Mutations in a minibinder against tRNA(adenine(34)) deaminase

The target is bacterial tRNA(adenine(34)) deaminase.

Target sequence: MEACMSDDLKFLHRAVELALLAEQQGNLPIGALITLDGEVIAEAGNAMLTPHYHPGRHAETEALQRVAIALWPRSRDMTCYTTLEPCMMCMGTLLLHGVGRIVFGAQDSAGGAGKALACLPPYYAEGKGVPQWHGPLLPEICDDLFKRALLRFDPRGCFSRNDATPAHGASFFKPAGAAGDYR

Starting binder sequence: NRASLAKAYDRAHDRAAPGLSGEKLERLERLRAHFYRFLEKRDAIERRAPSMSPEEYQRALAELAASSRFVD

This is the structural model for those sequences.
């Protein structure tokens, strides 16, 4: 209990700061960082909306791309801290690279990838191993950030039932046949 | 909204503080104070933002990010 509250809260608060700065820059208020041996080795905010739309520039993926390649043999010892439970895309990237521990501030009961951990392909479940998946650890702050992200992404509530995109355009979760519709 | 974020942080602090003592509680209090200073600096940038060029605004945000890391 004490270890979880001590360092995890420190790093989640940094992720909150990155989320707030991302929002100030016109992106979604989501922030993430990667630690190894108790040290921050990469950090980022969501960059999906500015300077131009890119559906893959989530806080987690932006932080992961900044990890020095020489450190990747140590990936099992890395922790990803994020203000919001990783989505399926980000979870897949974290799993592919073998990040050992994920800590998140707010749960996303509709879109968060935690439930998928029970049904992973053998490459991940047997080979890489299921990561530790801890959260929500800071819902008092991060639930509000999540609500603001949804409002910025879907200001008219068009995705409140079954999808999370604006009325048109930048859809992550709106199926229109093939994945190419995101383009 | 700074007031909403401050109240949210106070609730998070009140949930985490029971059961802590000594250095762990002092560290939690320093983290709280740090976050409030971050919010104050952020608000100051936003008040000045209408008078800034885009380049000045981005530099102010980058400086805040670099200066706001919590040090144990």
């Amino acid at each position: 209990m004490e270890a979880c509250m001590s360092d995890d809260l420190k790093f989640l608060h940094r992720a909150v700061e990155l989320a707030l700065l991302a929002e100030q820059q016109g992106n979604l208020p989501i922030g993430a960082l990667i630690t190894l041996d108790g040290e921050v080795i990469a950090e980022a905010g969501n960059a999906m909306l500015t300077p131009h739309y890119h559906p893959g520039r989530h806080a987690e993926t932006e932080a992961l791309q900044r990890v020095a390649i020489a450190l990747w043999p140590r990936s099992r010892d890395m922790t990803c801290y994020t203000t919001l439970e990783p989505c399926m895309m980000c979870m897949g990237t974290l799993l592919l690279h073998g990040v050992g521990r994920i800590v998140f501030g707010a749960q996303d009961s509709a879109g968060g990838a935690g439930k998928a951990l029970a049904c992973l392909p053998p490459y991940y479940a047997e080979g890489k191993g299921v990561p530790q998946w801890h959260g929500p650890l800071l819902p008092e702050i991060c639930d509000d950030l999540f609500k603001r992200a949804l409002l910025r992404f879907d200001p008219r509530g068009c995705f409140s039932r079954n999808d999370a995109t604006p009325a048109h355009g930048a859809s992550f979760f709106k199926p229109a046949g093939a994945a190419g519709d995101y383009r | 909204n700074r007031a909403s974020l401050a109240k949210a942080y106070d609730r998070a602090h009140d949930r985490a503080a029971p059961g802590l003592s000594g250095e762990k509680l002092e560290r939690l209090e320093r983290l709280r104070a740090h976050f409030y200073r971050f919010l104050e600096k952020r608000d100051a940038i936003e008040r000045r933002a209408p008078s800034m060029s885009p380049e000045e605004y981005q530099r102010a945000l980058a400086e805040l990010a670099a200066s706001s890391r919590f040090v144990d």

All structures and outcomes here come from computational predictions of the complex, not from measurement.

1. With K24E/R27F/E46M, the modelled interface deteriorates sharply relative to the parent, meaning the best design so far, here the starting binder. In the parent, K24 rests against target E2, R27 hydrogen-bonds to target S6 and pairs with D7, and E46 hydrogen-bonds to target Q24. The candidate cannot be placed reliably. Losing positive charge beside the target's acidic N-terminal segment is a plausible cause.

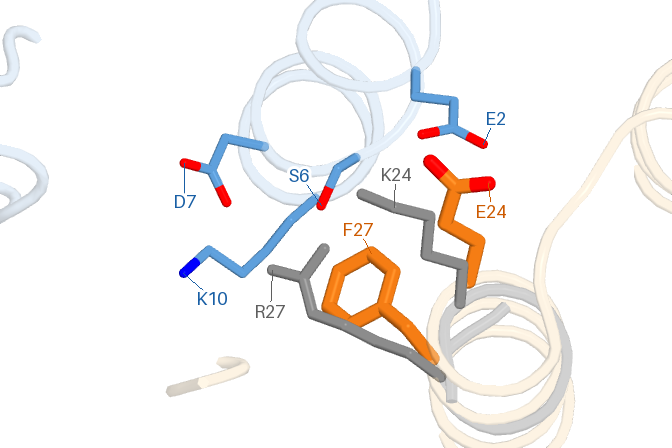
R27F and K24E are overlaid on the parent's pose near target E2, S6, D7 and K10, with old side chains gray, new ones orange and target residues blue. Throughout, dashed lines are the polar contacts of just the one model drawn; the description keeps to bonds found in a majority of the models.

2. Y9A/K24E/E46M also makes the modelled interface deteriorate severely. Alanine removes a ring that lies against target H13 and I141, and glutamate at binder position 24 again brings like charge toward target E2. No dependable arrangement emerges, so the mutations' effects cannot be separated.

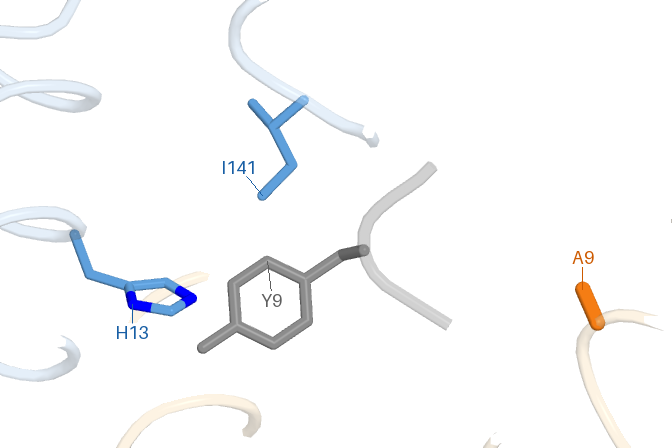
Y9A is superimposed on the parent's pose beside target H13 and I141.

3. The candidate S68D/F70W/D72Y shows a deterioration of the modelled interface. Binder S68 trades hydrogen bonds with target R14 and E17 for a probably repulsive approach to E17. W70 does not keep the phenylalanine's contact with target K10, and Y72 replaces a salt bridge to K10 with packing against target K10 and R14.

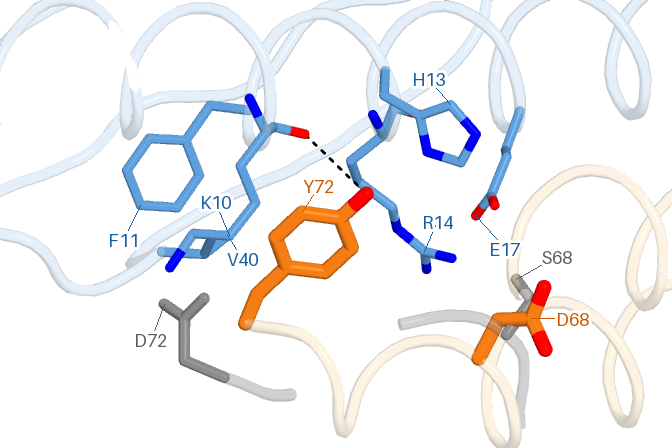
D72Y and S68D appear with target K10, R14 and E17, the parent overlaid on the candidate's pose.

4. Under K24M/L39Y, the modelled interface deteriorates greatly, and the binder's position becomes uncertain. Methionine removes the charge next to target E2, while tyrosine adds bulk where binder L39 only grazes target L20. Either could be responsible.

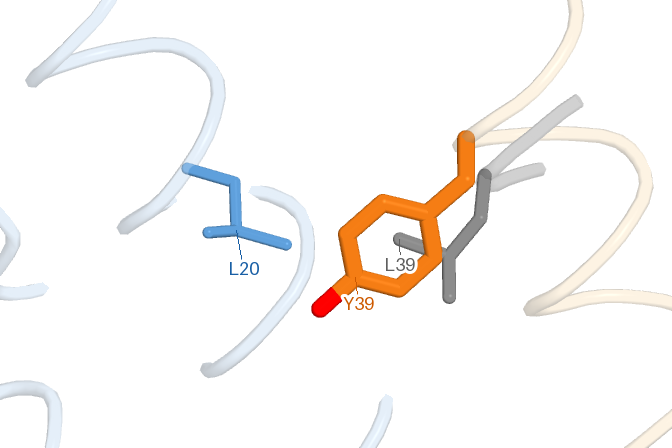
L39Y is set onto the parent's pose next to target L20.

5. A12E/L31F/E46R brings a large deterioration of the modelled interface. In the parent, A12 sits against target E140, L31 against target H13 and E46 against target Q24. An acid facing E140 may be repelled and a ring may crowd H13, but there is no trustworthy placement in which to check either idea.

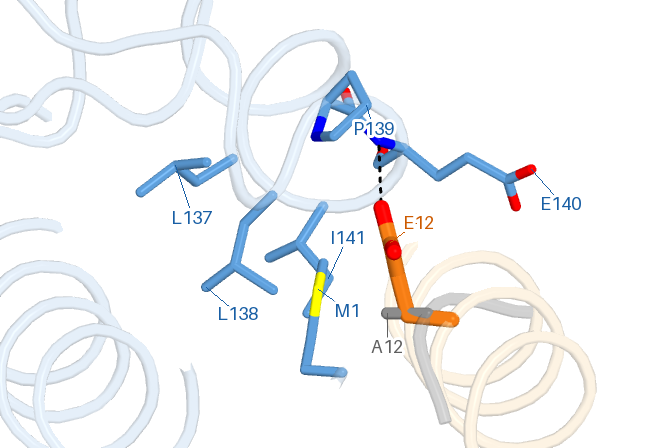
A12E is shown with the target segment from L137 to I141.

6. When the mutations are R11D/K24R/R69D, the modelled interface deteriorates steeply. Binder D11 nearly loses touch with target E140, and D69 gives up the arginine's salt bridge to target E43 and its packing against R14. R24 keeps contact with target E2 and adds A3. Elsewhere, binder F70 reaches target R14, and E46 stops packing against target Q24. The charge reversals near target glutamates seem the likeliest cause.

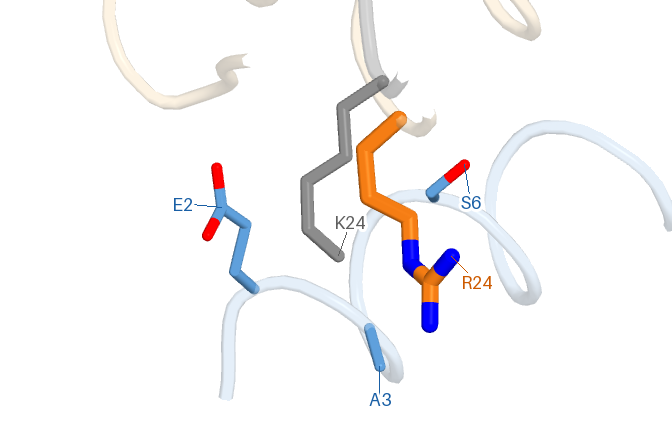
K24R is shown beside target E2, A3 and S6.

7. E46D/A65R/D72N leaves the modelled interface essentially unchanged. Binder R65 retains the backbone hydrogen bond to target R14, extends over L18 and L21, and forms a salt bridge with E43. However, N72 loses the salt bridge to target K10, and D46 hydrogen-bonds to target Q24 without packing against it. Gains and losses may cancel, and the starting binder remains the parent.

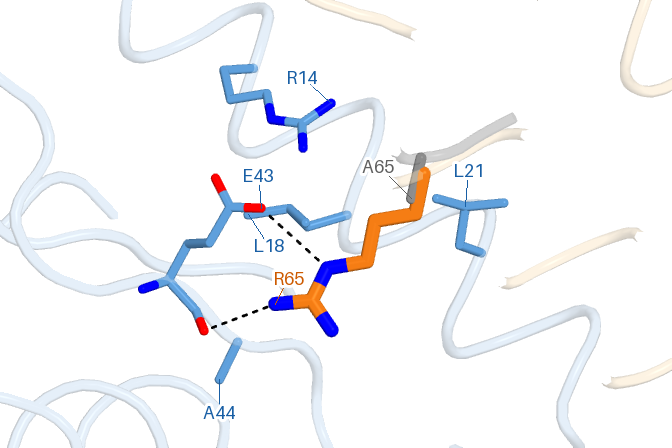
A65R is shown among target R14, L18, L21 and E43.

8. With R11K/E46M/A65K, the modelled interface improves, and this candidate becomes the parent. Binder K65 reaches target L18, L21 and E43, which alanine does not, and K11 still lies against target E140. M46 keeps the packing against target Q24 but loses the hydrogen bond, while binder Y57 gains one to Q24. Lysine's long hydrocarbon stem plausibly suits the target leucines, as arginine's may in candidate 7, although no mutation is tested alone.

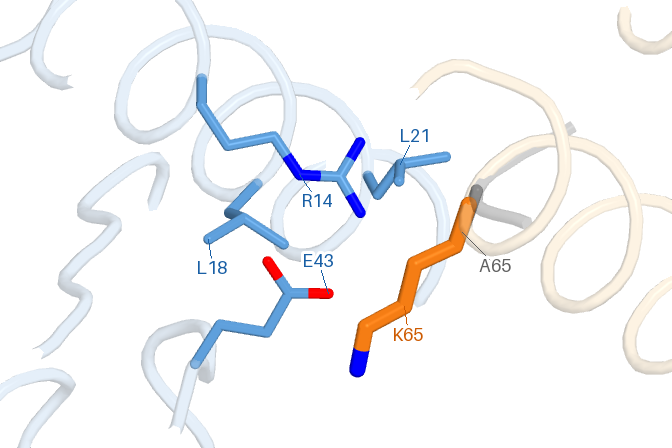
A65K is shown with target R14, L18, L21 and E43.

9. N1Q/R15H causes the modelled interface to deteriorate. Neither residue at binder position 1 makes a lasting contact, which points toward position 15. There, arginine hydrogen-bonds to the backbone of target L137 and pairs with E140, whereas the shorter, mostly neutral histidine offers only a hydrogen bond to E140.

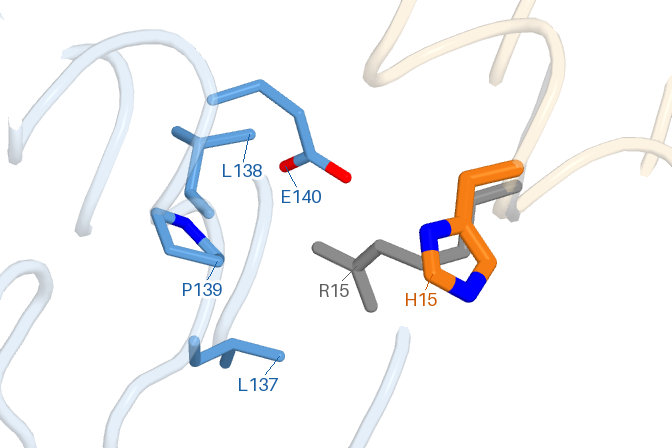
R15H is shown against target L137, L138, P139 and E140.

10. For L64V/K65D, the deterioration of the modelled interface is severe, leaving no credible docking arrangement. The parent's L64 touches target L21, and K65 spans target L18, L21 and E43. Both replacements are shorter and less favorable in a helix, and aspartate would put negative charge near E43, so lost packing and repulsion may combine.

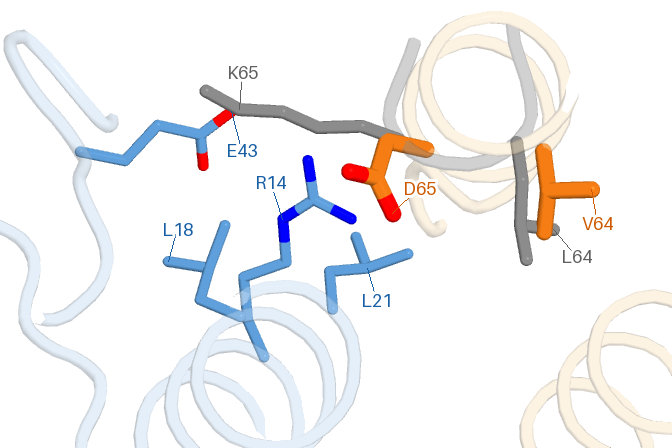
K65D and L64V are overlaid on the parent's pose near target R14, L18, L21 and E43.

11. R2N/Y9A improves the modelled interface greatly, and both mutations pass into the new parent. Binder position 2 has no persistent contact before or after, and A9 leaves target H13 and only brushes I141. Elsewhere, binder R15, F35 and R42 gain packing against target E140, I141 and L20, respectively, while F35 leaves target E17 and S68 loses a hydrogen bond to target R14. Removing the ring may let the helices settle differently, but the contacts do not fully explain the gain. Y9A also occurs in candidate 2, so the accompanying mutations evidently matter.

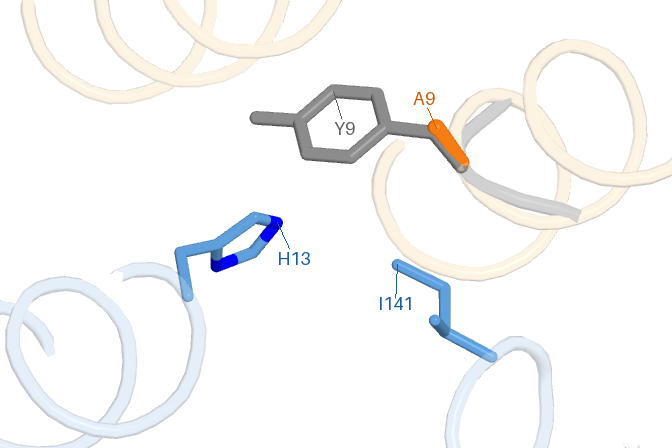
Y9A is shown with target H13 and I141.

12. With N1G/K11R/R27F, the modelled interface deteriorates sharply, and the binder has no well-defined placement. In the parent, N1 only skims target R148, and K11 lies against target E140. The clearest chemical loss is at binder R27, since phenylalanine can neither hydrogen-bond to target S6 nor pair with D7.

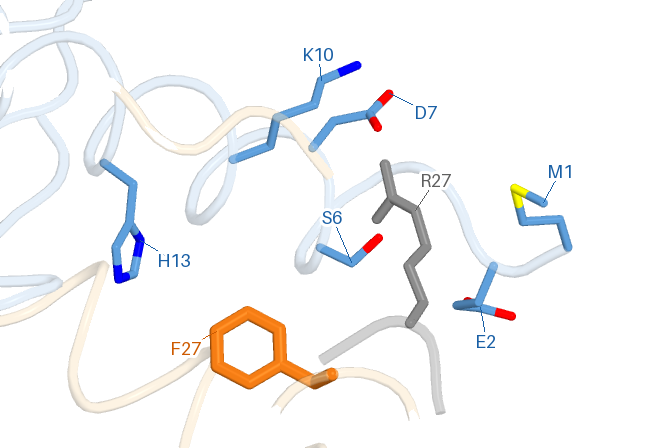
R27F is placed on the parent's pose near target S6, D7 and K10.

13. K11R/E29R produces a large deterioration of the modelled interface, again without a reliable arrangement. The contacts offer little explanation: binder E29 has no stable target partner, and arginine at position 11 is accommodated against target E140 in the starting design.

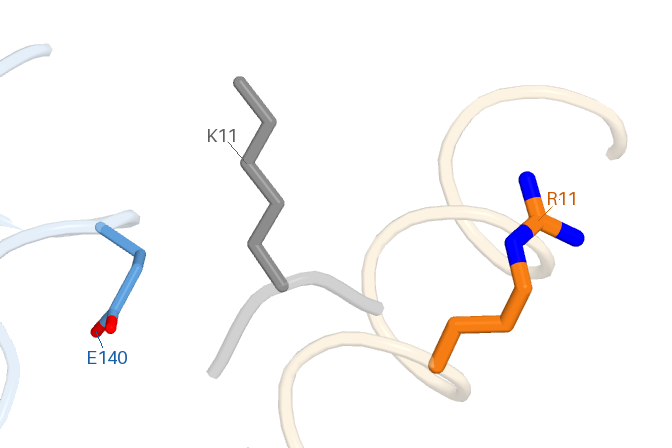
K11R is superimposed on the parent's pose beside target E140.

14. In the candidate K11R/R27F, the modelled interface deteriorates heavily and the placement is uncertain, so candidate 12's result does not require N1G. Loss of binder R27's bonds to target S6 and D7 fits every candidate carrying R27F. Yet K11R also recurs in candidates 12 to 14, and neither mutation can be blamed alone.

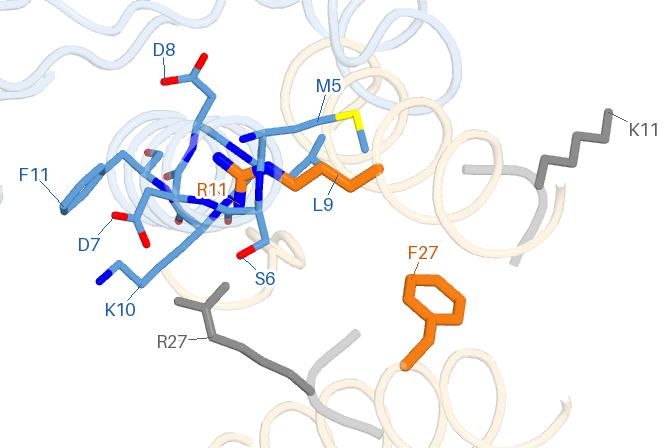
R27F and K11R are overlaid on the parent's pose, with target M5 through F11 drawn.

15. A9L/K24Q makes the modelled interface deteriorate drastically. Leucine restores bulk near target I141, and glutamine removes the charge with which the parent's K24 forms a salt bridge to target E2. Crowding and lost attraction are both possible, but the candidate's geometry is too uncertain to distinguish them.

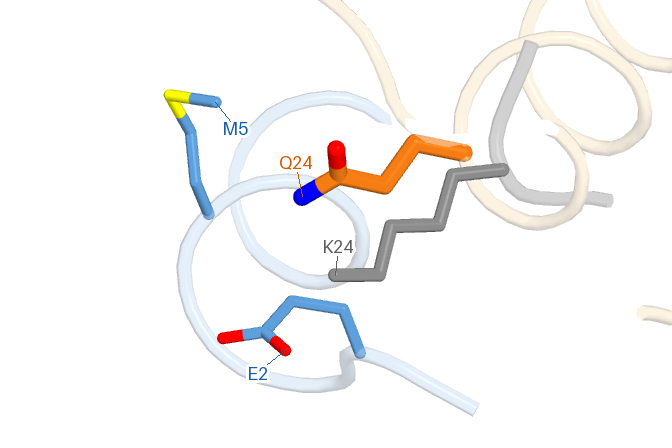
K24Q is set onto the parent's pose beside target E2 and M5.

16. With R15D/R42N, the modelled interface deteriorates. Binder D15 loses the bonds to target L137 and E140 and sets like charge beside E140. N42 gains hydrogen bonding to target Q24 and avoids the like charge of target R148, but both it and binder F35 lose target L20. New contacts elsewhere, including binder L5 with target D144, apparently do not compensate. Together with candidate 9, this suggests that position 15 needs a long, positive side chain.

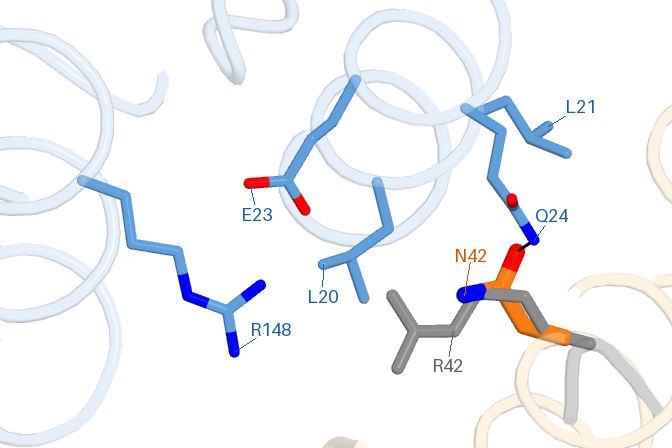
R42N is shown among target L20, L21, E23, Q24 and R148.

The best design is candidate 11, which carries R2N/Y9A/R11K/E46M/A65K relative to the start. Its modelled interface is greatly improved and is predicted with confidence.

Final binder sequence: NNASLAKAADKAHDRAAPGLSGEKLERLERLRAHFYRFLEKRDAIMRRAPSMSPEEYQRALAELKASSRFVD

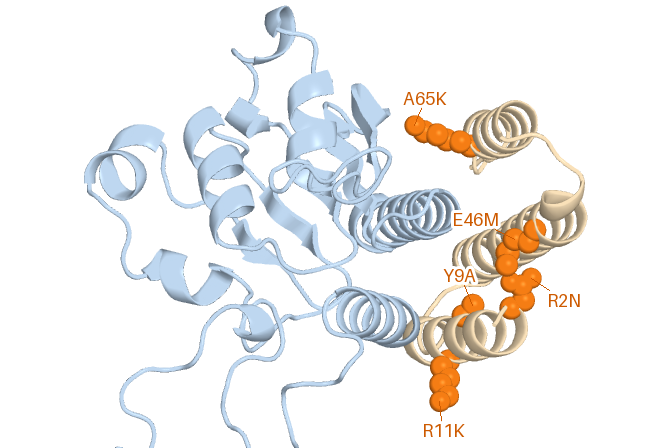
The whole final complex is shown with the target pale blue, the binder pale orange and the side chains that differ from the start as orange spheres.

The predictions favor a binder with a largely hydrophobic center and matched charges around it. Binder L5, L31, F35, F38, L61 and L64 cover the target helix bearing H13, V16, L20 and L21, though most of these binder positions are never varied. Binder H34 and S68 hydrogen-bond to target E17, while M46, Y57 and Q58 meet target Q24 and Q25. Small side chains at binder positions 8, 9 and 12 appear to suit the surface at target E140 and I141.

Around that center, the favored design places long, positive side chains near target acids: K11 and R15 at target E140, K24 at target E2, R27 at target D7, and K65 across target L18 and L21 toward E43. Binder D72 supplies the opposite pairing with target K10. The predictions argue against acids at binder positions 11, 12, 15, 24, 65, 68 and 69, and against phenylalanine at 27, and they give reason for caution over restoring arginine at 11 or bulk at 9. Each of these preferences is inferred from mutations made in combination.